A tryptophan on a β-strand lies in the middle of this site on the target, an archaeal GTP-binding protein. Around it are nonpolar side chains from neighbouring strands, a helix and a long loop, along with several polar and charged groups.

Target sequence: MGDPQSVHIKMVIIGDGAVGKTSIAKRYLREGYRKEYIRTIGADFYMQKRIYGLELDSFTIHWMIWDLSGQATFNNVRKMFYKGAKAALLVFDISRPETYYNLPNWINEFWQKAGGSYPFVLVANKSDLRGTEYDNVPRSSGKKYAKILSEYAGFEVPCIETSALENWNIDESFRKLTNVIFEWAKRASLI

The starting design is a 63-residue minibinder that meets the site with its second and third helices.

Starting sequence: MSKTDRYWEEMEKLAEKAKKSKDKEERAVIKLAMGNILYEIMAESDEDYDELFDRFKKILKRI

Co-folded model of the target and the binder:
Amino acid sequence: MGDPQSVHIKMVIIGDGAVGKTSIAKRYLREGYRKEYIRTIGADFYMQKRIYGLELDSFTIHWMIWDLSGQATFNNVRKMFYKGAKAALLVFDISRPETYYNLPNWINEFWQKAGGSYPFVLVANKSDLRGTEYDNVPRSSGKKYAKILSEYAGFEVPCIETSALENWNIDESFRKLTNVIFEWAKRASLI
Amino acid sequence: MSKTDRYWEEMEKLAEKAKKSKDKEERAVIKLAMGNILYEIMAESDEDYDELFDRFKKILKRI
């Protein structure tokens, strides 16, 4: 025992425009420790190596993070975007209620086009706006929806408050996603 | 011919198709397909990720 297992995971960051998807990805890359860097290749492909400690073992995760802008309106582009994705961050903007109300469309698209009910984390971004006049989607709304989704999906769907601007909870959102992926894989007898 | 070699051959064929295309949607789809092939190569190969990524970037620049 003991050697970290190396796993490769394609994941997507999804949600309405201007919710901060790209900012989250770039922040995560800057906050990494001891990393082999991911290079943007014109369609915001990010690759990041992270070492995570899980119960009794450690794992090396090689993330391929996809954040496609500009071309997401074409169905064939979105189909290819989701192909092979096994996880997601699903992002909404706490200052813009329509981005919260559109979440079901993103969940349906992800599961349909990825071809399975794969794990994701709800990300309530721009939480630096809490307590201002822009605090428009209550913290309880994200928590309630995550609970409903967890019951429906049959696995935990966490909701986490983030700020890419202030670098709040960016690393934690990926750590939570990692935990959900491994718990999901254990139940599916994949590990 | 290795499985990785076949992936690189497929990558090159896709790059040629994209180079000749004037259709924005088709070019975007091909570039994403090339990214998915890179993911498969990285999962199969023991080579350094920077070298694989550099090779990918050189192919992509020809588009």

Every complex described here is a computed model, and every outcome is a prediction drawn from such models, with nothing measured. Each round mutates the best design so far, called the incumbent.

## Round 1: N36L

On binder helix 2, N36 rests against the central tryptophan, target W66, and hydrogen-bonds to target K10 and the backbone of M80. What does N36L do?

It is predicted to destabilize the complex greatly, and the binder can no longer be placed reliably. Leucine is close to asparagine in size, but its side chain cannot hydrogen-bond, which suggests that those polar links matter.

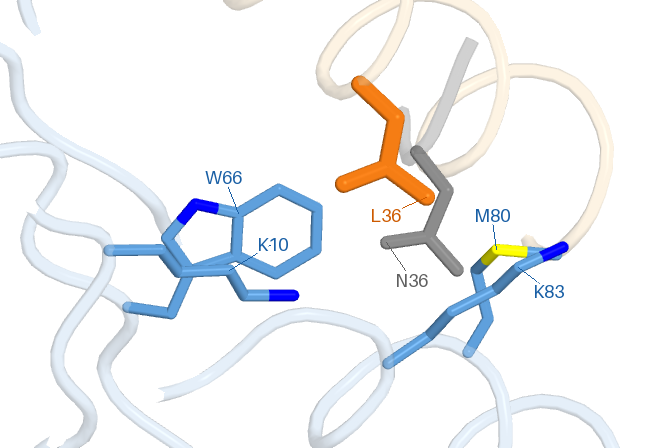
N36L with target K10, W66 and M80, showing the old side chain in gray, the new one in orange and target residues in blue. The close-ups each come from a single predicted structure, whose polar contacts are dashed; a bond that most other predictions lack is treated as absent in the text.

## Round 2: N36F

How does an aromatic ring fare beside target K10, W66 and M80, with N36F?

This design also ranks far worse, with no dependable binding geometry. Phenylalanine could in principle stack on tryptophan, but it gives up the same hydrogen bonds and may be too bulky.

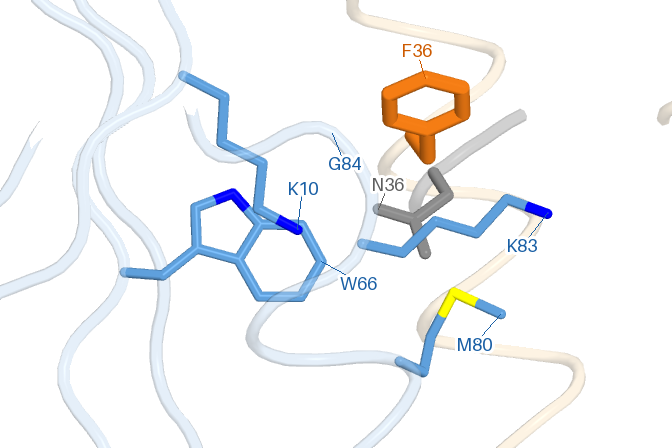
N36F with target K10, W66 and M80.

## Round 3: A33L

Binder A33, a turn earlier on helix 2, touches M80 of the target helix. What happens when A33L enlarges it?

The mutant is predicted to bind far worse. Its position on the target is uncertain, so the cause must be inferred: there may be room here for little more than a methyl group.

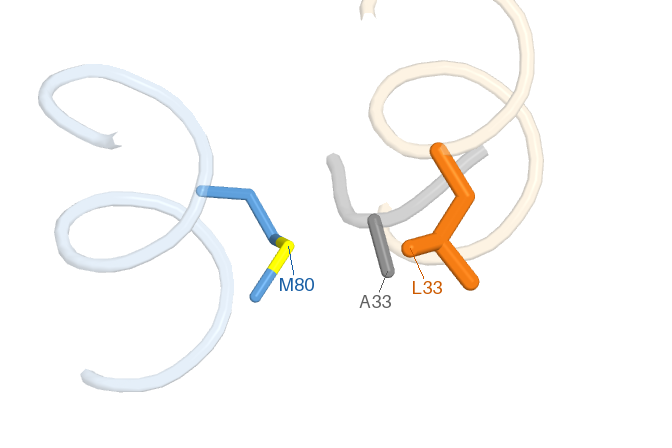
A33L with target M80.

## Round 4: K31M

Binder K31, on helix 2, only grazes target F45. What follows when K31M removes its charge?

The design ranks far better and becomes the incumbent. M31 lies against T40 and I41 in the target loop, a surface that probably suits a flexible nonpolar chain better than a charged one. Binder A28 also reaches target V77, binder L32 reaches G42, and binder Y39 gains a hydrogen bond to the K10 backbone.

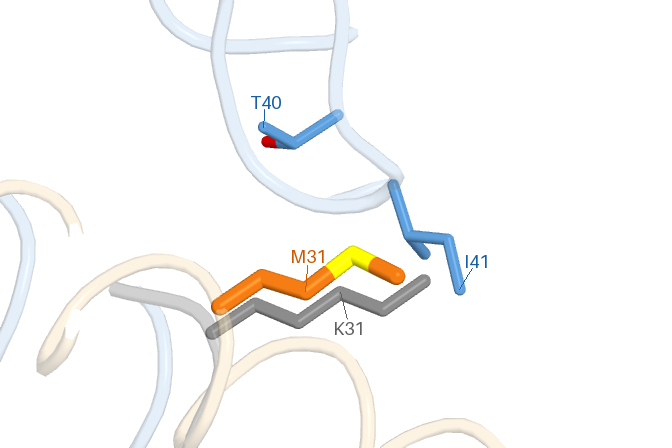
K31M with target T40 and I41.

## Round 5: A28I/V29N/N36W

On helix 2, binder A28 touches target I41 and V77, V29 touches N76 and V77, and N36 engages K10, W66 and M80. How does A28I/V29N/N36W compare with the incumbent?

It is far inferior by the score and yields no trustworthy model of the complex. Losing N36 could be enough, given the earlier rounds, but the three effects cannot be separated.

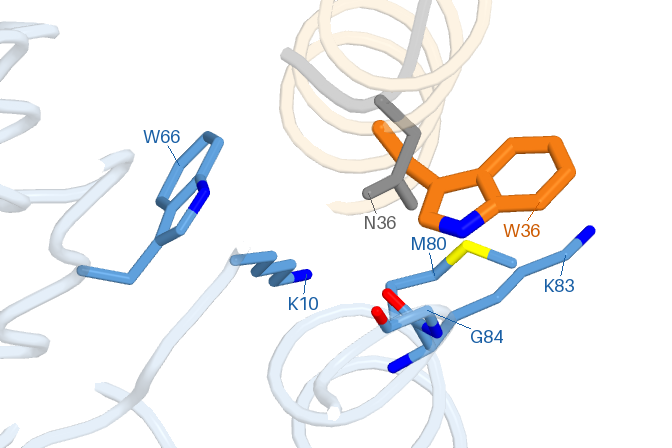
N36W with target K10, W66 and M80.

## Round 6: A33Y/Y49R/K57N

Binder A33 touches target M80. On helix 3, binder Y49 hydrogen-bonds to target H8 and H62 and leans on M47 and H62, while binder K57 forms a salt bridge with E36. What comes of A33Y/Y49R/K57N?

The combination is predicted to destabilize the complex severely, leaving the binder's placement unresolved. Tyrosine may crowd position 33, as suspected for leucine, though either helix 3 mutation could contribute.

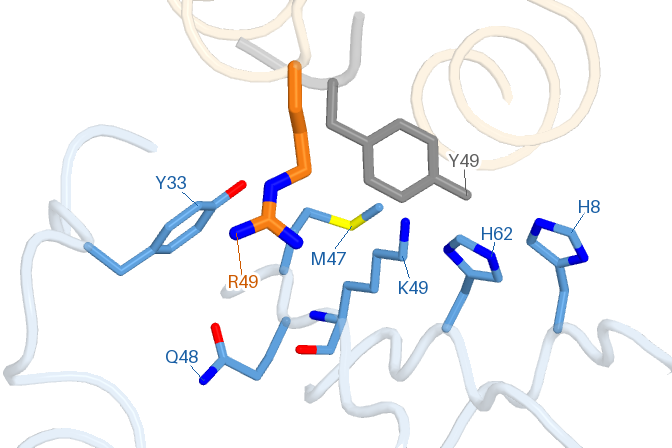
Y49R with target H8, M47 and H62.

## Round 7: E25Y

Early in helix 2, binder E25 lies against target F74 and hydrogen-bonds to N76. Does E25Y suit these neighbours?

It ranks far worse. Y25 still touches F74, but the hydrogen bond is gone, and binder A28, M31 and L32 lose touch with target V77, I41 and G42, respectively. The bond to N76 may help seat this end of the helix.

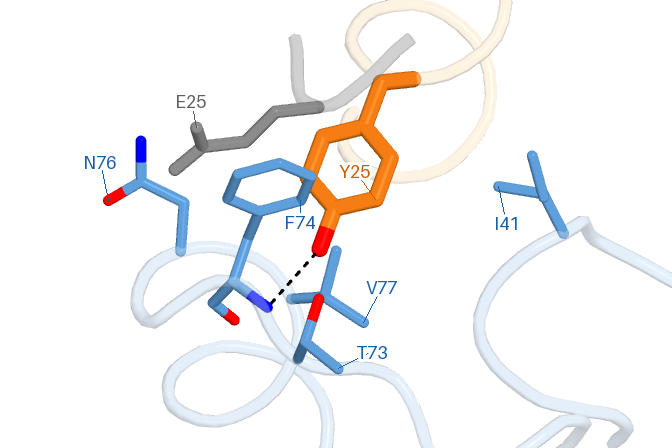
E25Y with target F74, N76 and V77.

## Round 8: M31L

Binder M31 contacts target T40 and I41. What does the branched side chain of M31L change?

The mutant is predicted to bind worse. L31 keeps T40 but misses I41, and neighbouring binder L32 loses target G42, A43 and F45. Methionine's reach and flexibility seem to matter as well as its nonpolar character.

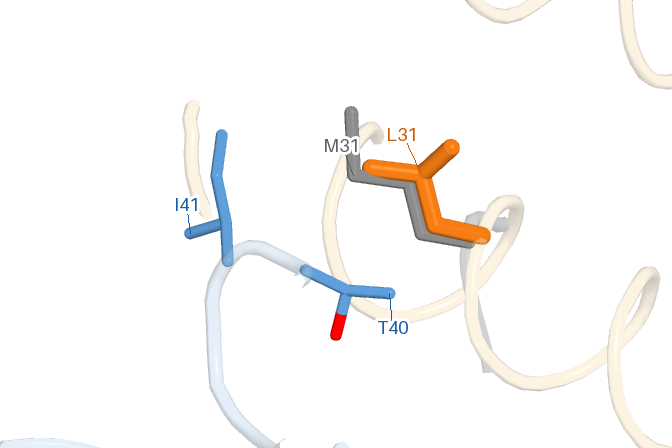
M31L with target T40 and I41.

## Round 9: K57E

Binder K57 pairs with E36 in the target loop. How does the complex respond to the charge reversal K57E?

The design is inferior by the score. E57 finds no lasting partner, and binder A28 and L32 shed some packing. The likely cause is that attraction to E36 gives way to repulsion.

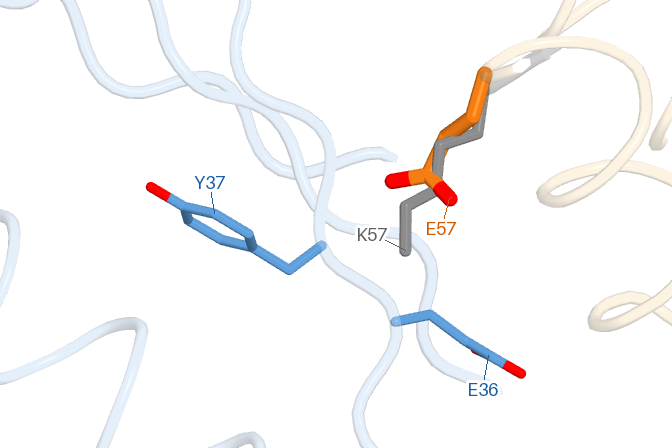
K57E with target E36 and Y37.

## Round 10: G35L

Binder G35, in the middle of helix 2, makes only glancing contact with target F45, M64 and W66. What happens when G35L adds a side chain?

The design ranks far worse. L35 does reach target I38, F45 and W66, but binder M31 loses I41, and binder L32 trades G42 and A43 for I41. The added bulk may push the helix out of its seat, so new contacts need not mean a better fit.

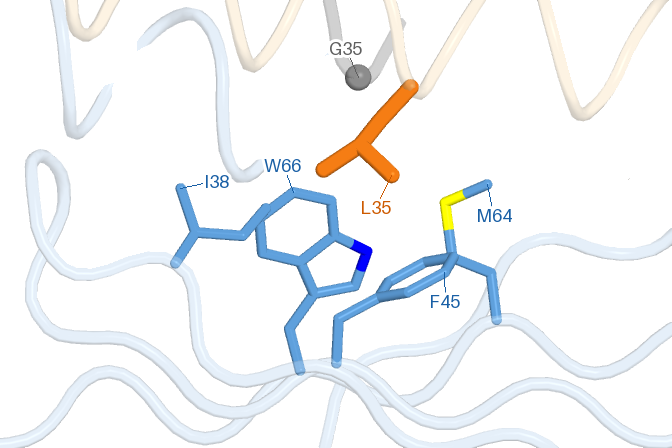
G35L with target I38, F45, M64 and W66.

## Round 11: D54L

On helix 3, binder D54 forms a salt bridge with target R34 but also sits near the like charge of E36. Where does D54L leave the design?

It ranks about the same, and the incumbent stays. L54 has no persistent target contact, and binder D50 loses a backbone hydrogen bond with R34. Lost attraction and relieved repulsion may roughly cancel.

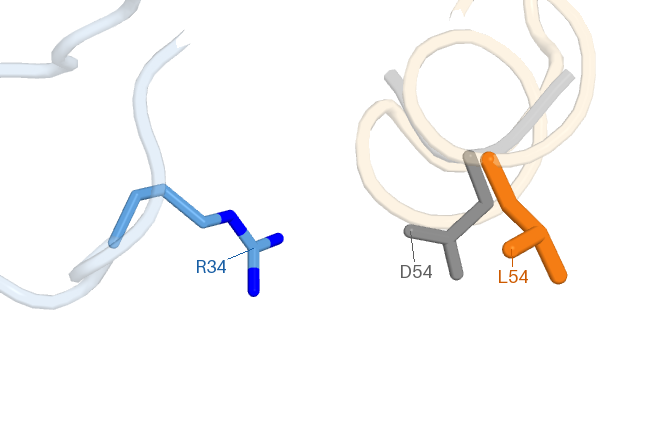
D54L with target R34.

## Round 12: L32T/M42S/Y49G

Binder L32 nestles among target G42, A43, F45, W66, V77, M80 and F81. Binder M42, late in helix 2, and Y49 both engage target H8, M47 and H62. What is the effect of L32T/M42S/Y49G?

The mutant is predicted to bind far worse. T32 retains only W66 and M80, S42 keeps just a backbone hydrogen bond with H8, and G49 merely brushes target R34. Thinner packing in both patches is the probable cause, although no mutation can be singled out.

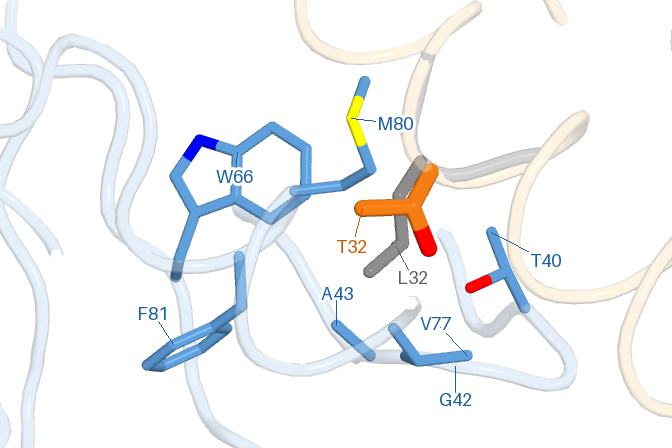
L32T with target G42, A43, W66, V77, M80 and F81.

## Round 13: M31I/L32G/N36H

Binder M31 meets target T40 and I41, L32 fills the pocket beside W66, and N36 bonds to K10 and the M80 backbone. How does M31I/L32G/N36H fare?

It is far inferior by the score, and no reliable arrangement of the two proteins emerges. Glycine would leave the pocket empty and histidine may not reproduce asparagine's bonds, but each mutation's share is unknown.

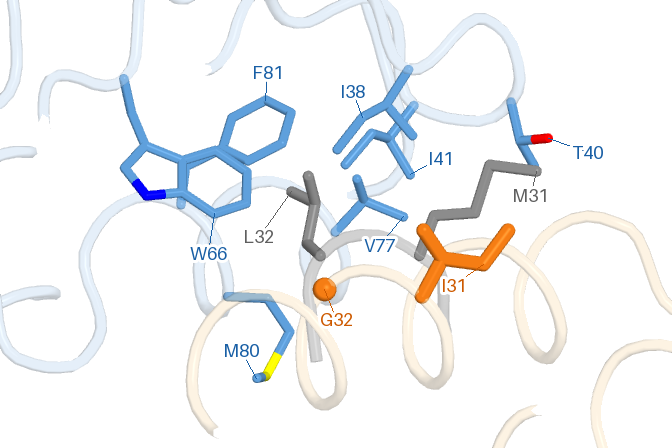
M31I/L32G with target T40, I41, W66, V77, M80 and F81.

## Round 14: Y49P

Near the start of helix 3, binder Y49 hydrogen-bonds to target H8 and H62 and rests on M47 and H62. What does Y49P bring?

It is predicted to stabilize the complex and joins K31M in the incumbent. P49 still touches M47 and H62, without the hydrogen bonds. Binder M42, F53 and K57 gain contact with target M64, F45 and I38, respectively, while backbone hydrogen bonds from binder Y39 to K10 and M42 to H8 disappear. Proline is often tolerated in a helix's first turn, and here it may let helix 3 settle closer to the target.

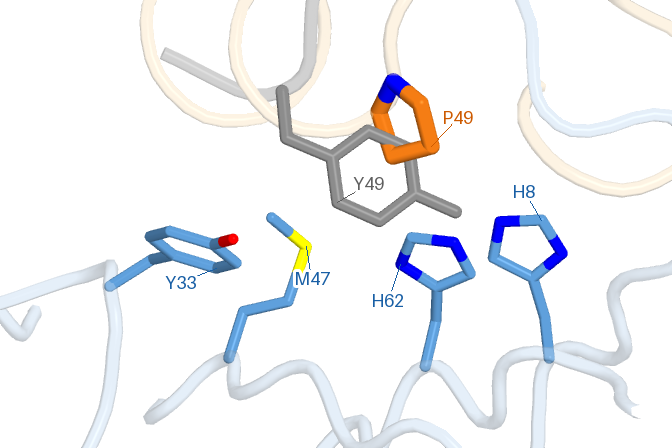
Y49P with target H8, M47 and H62.

## Round 15: A28G

Binder A28 sits between target I41 and V77. What happens when A28G removes its methyl group?

The design ranks worse. G28 hardly reaches either residue, so the cost probably comes from lost packing, perhaps together with glycine's weaker tendency to form a helix.

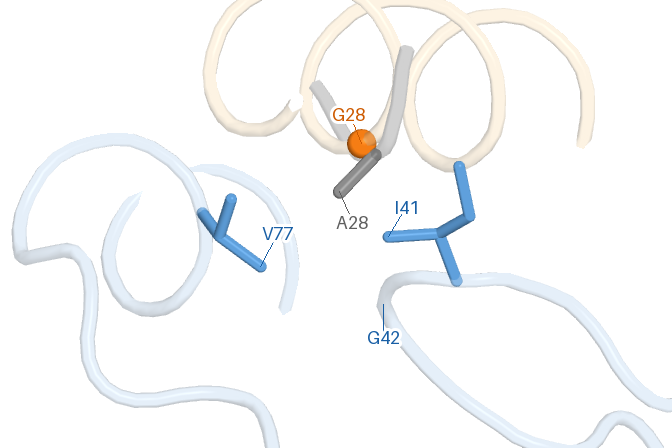
A28G with target I41, G42 and V77.

## Round 16: V29T/Y39H/A43Q

Along helix 2, binder V29 touches target N76 and V77. Binder Y39 lies over target H8, I9, K10 and M64 and hydrogen-bonds to the H8 backbone, while binder A43 has no regular partner. How does V29T/Y39H/A43Q compare?

It is superior by the score, and all three mutations are kept. T29 only skims N76, V77 and M80, and Q43 grazes H8. H39 retains H8, I9 and K10 but loses M64 and the hydrogen bond, while binder F53 picks up M64. These contacts do not readily explain the gain, and no single mutation can be credited.

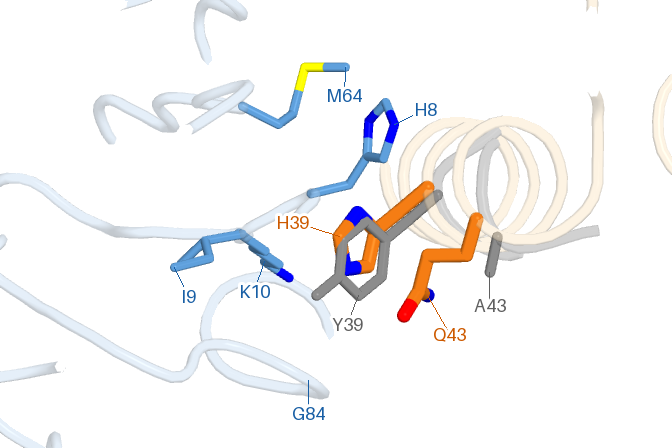
Y39H/A43Q with target H8, I9, K10 and M64.

## What the target wants

The best design overall carries V29T/K31M/Y39H/A43Q/Y49P and is predicted to bind far better than the starting design.

Final sequence: MSKTDRYWEEMEKLAEKAKKSKDKEERATIMLAMGNILHEIMQESDEDPDELFDRFKKILKRI

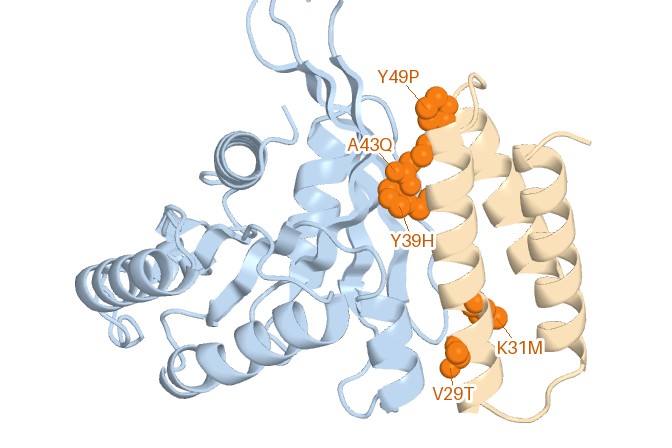
The final complex, with the target in pale blue, the binder in pale orange and the side chains of V29T/K31M/Y39H/A43Q/Y49P as orange spheres.

The predictions favor a closely seated helix 2, with binder L32 filling the nonpolar pocket around target F45, W66, V77, M80 and F81. Beside it, methionine at 31 suits the target loop better than lysine or leucine. Small residues are favored nearby: alanine at 28 and 33, and glycine at 35. So are polar side chains with hydrogen-bond partners, namely binder N36 with target K10 and the M80 backbone, and binder E25 with target N76.

In the final model, binder L38, H39 and M42 cover the target strands, while F53, F56 and L60 on helix 3 gather around target I38. On that helix the predictions prefer proline to tyrosine at 49, and lysine to glutamate at 57, opposite target E36. Position 54 accepts either aspartate or leucine.

The predictions argue against adding bulk at binder positions 33 and 35, replacing E25 or N36 with nonpolar or aromatic side chains, and stripping A28 to glycine. Shrinking L32 also looks unfavorable, although it is tested only alongside other mutations.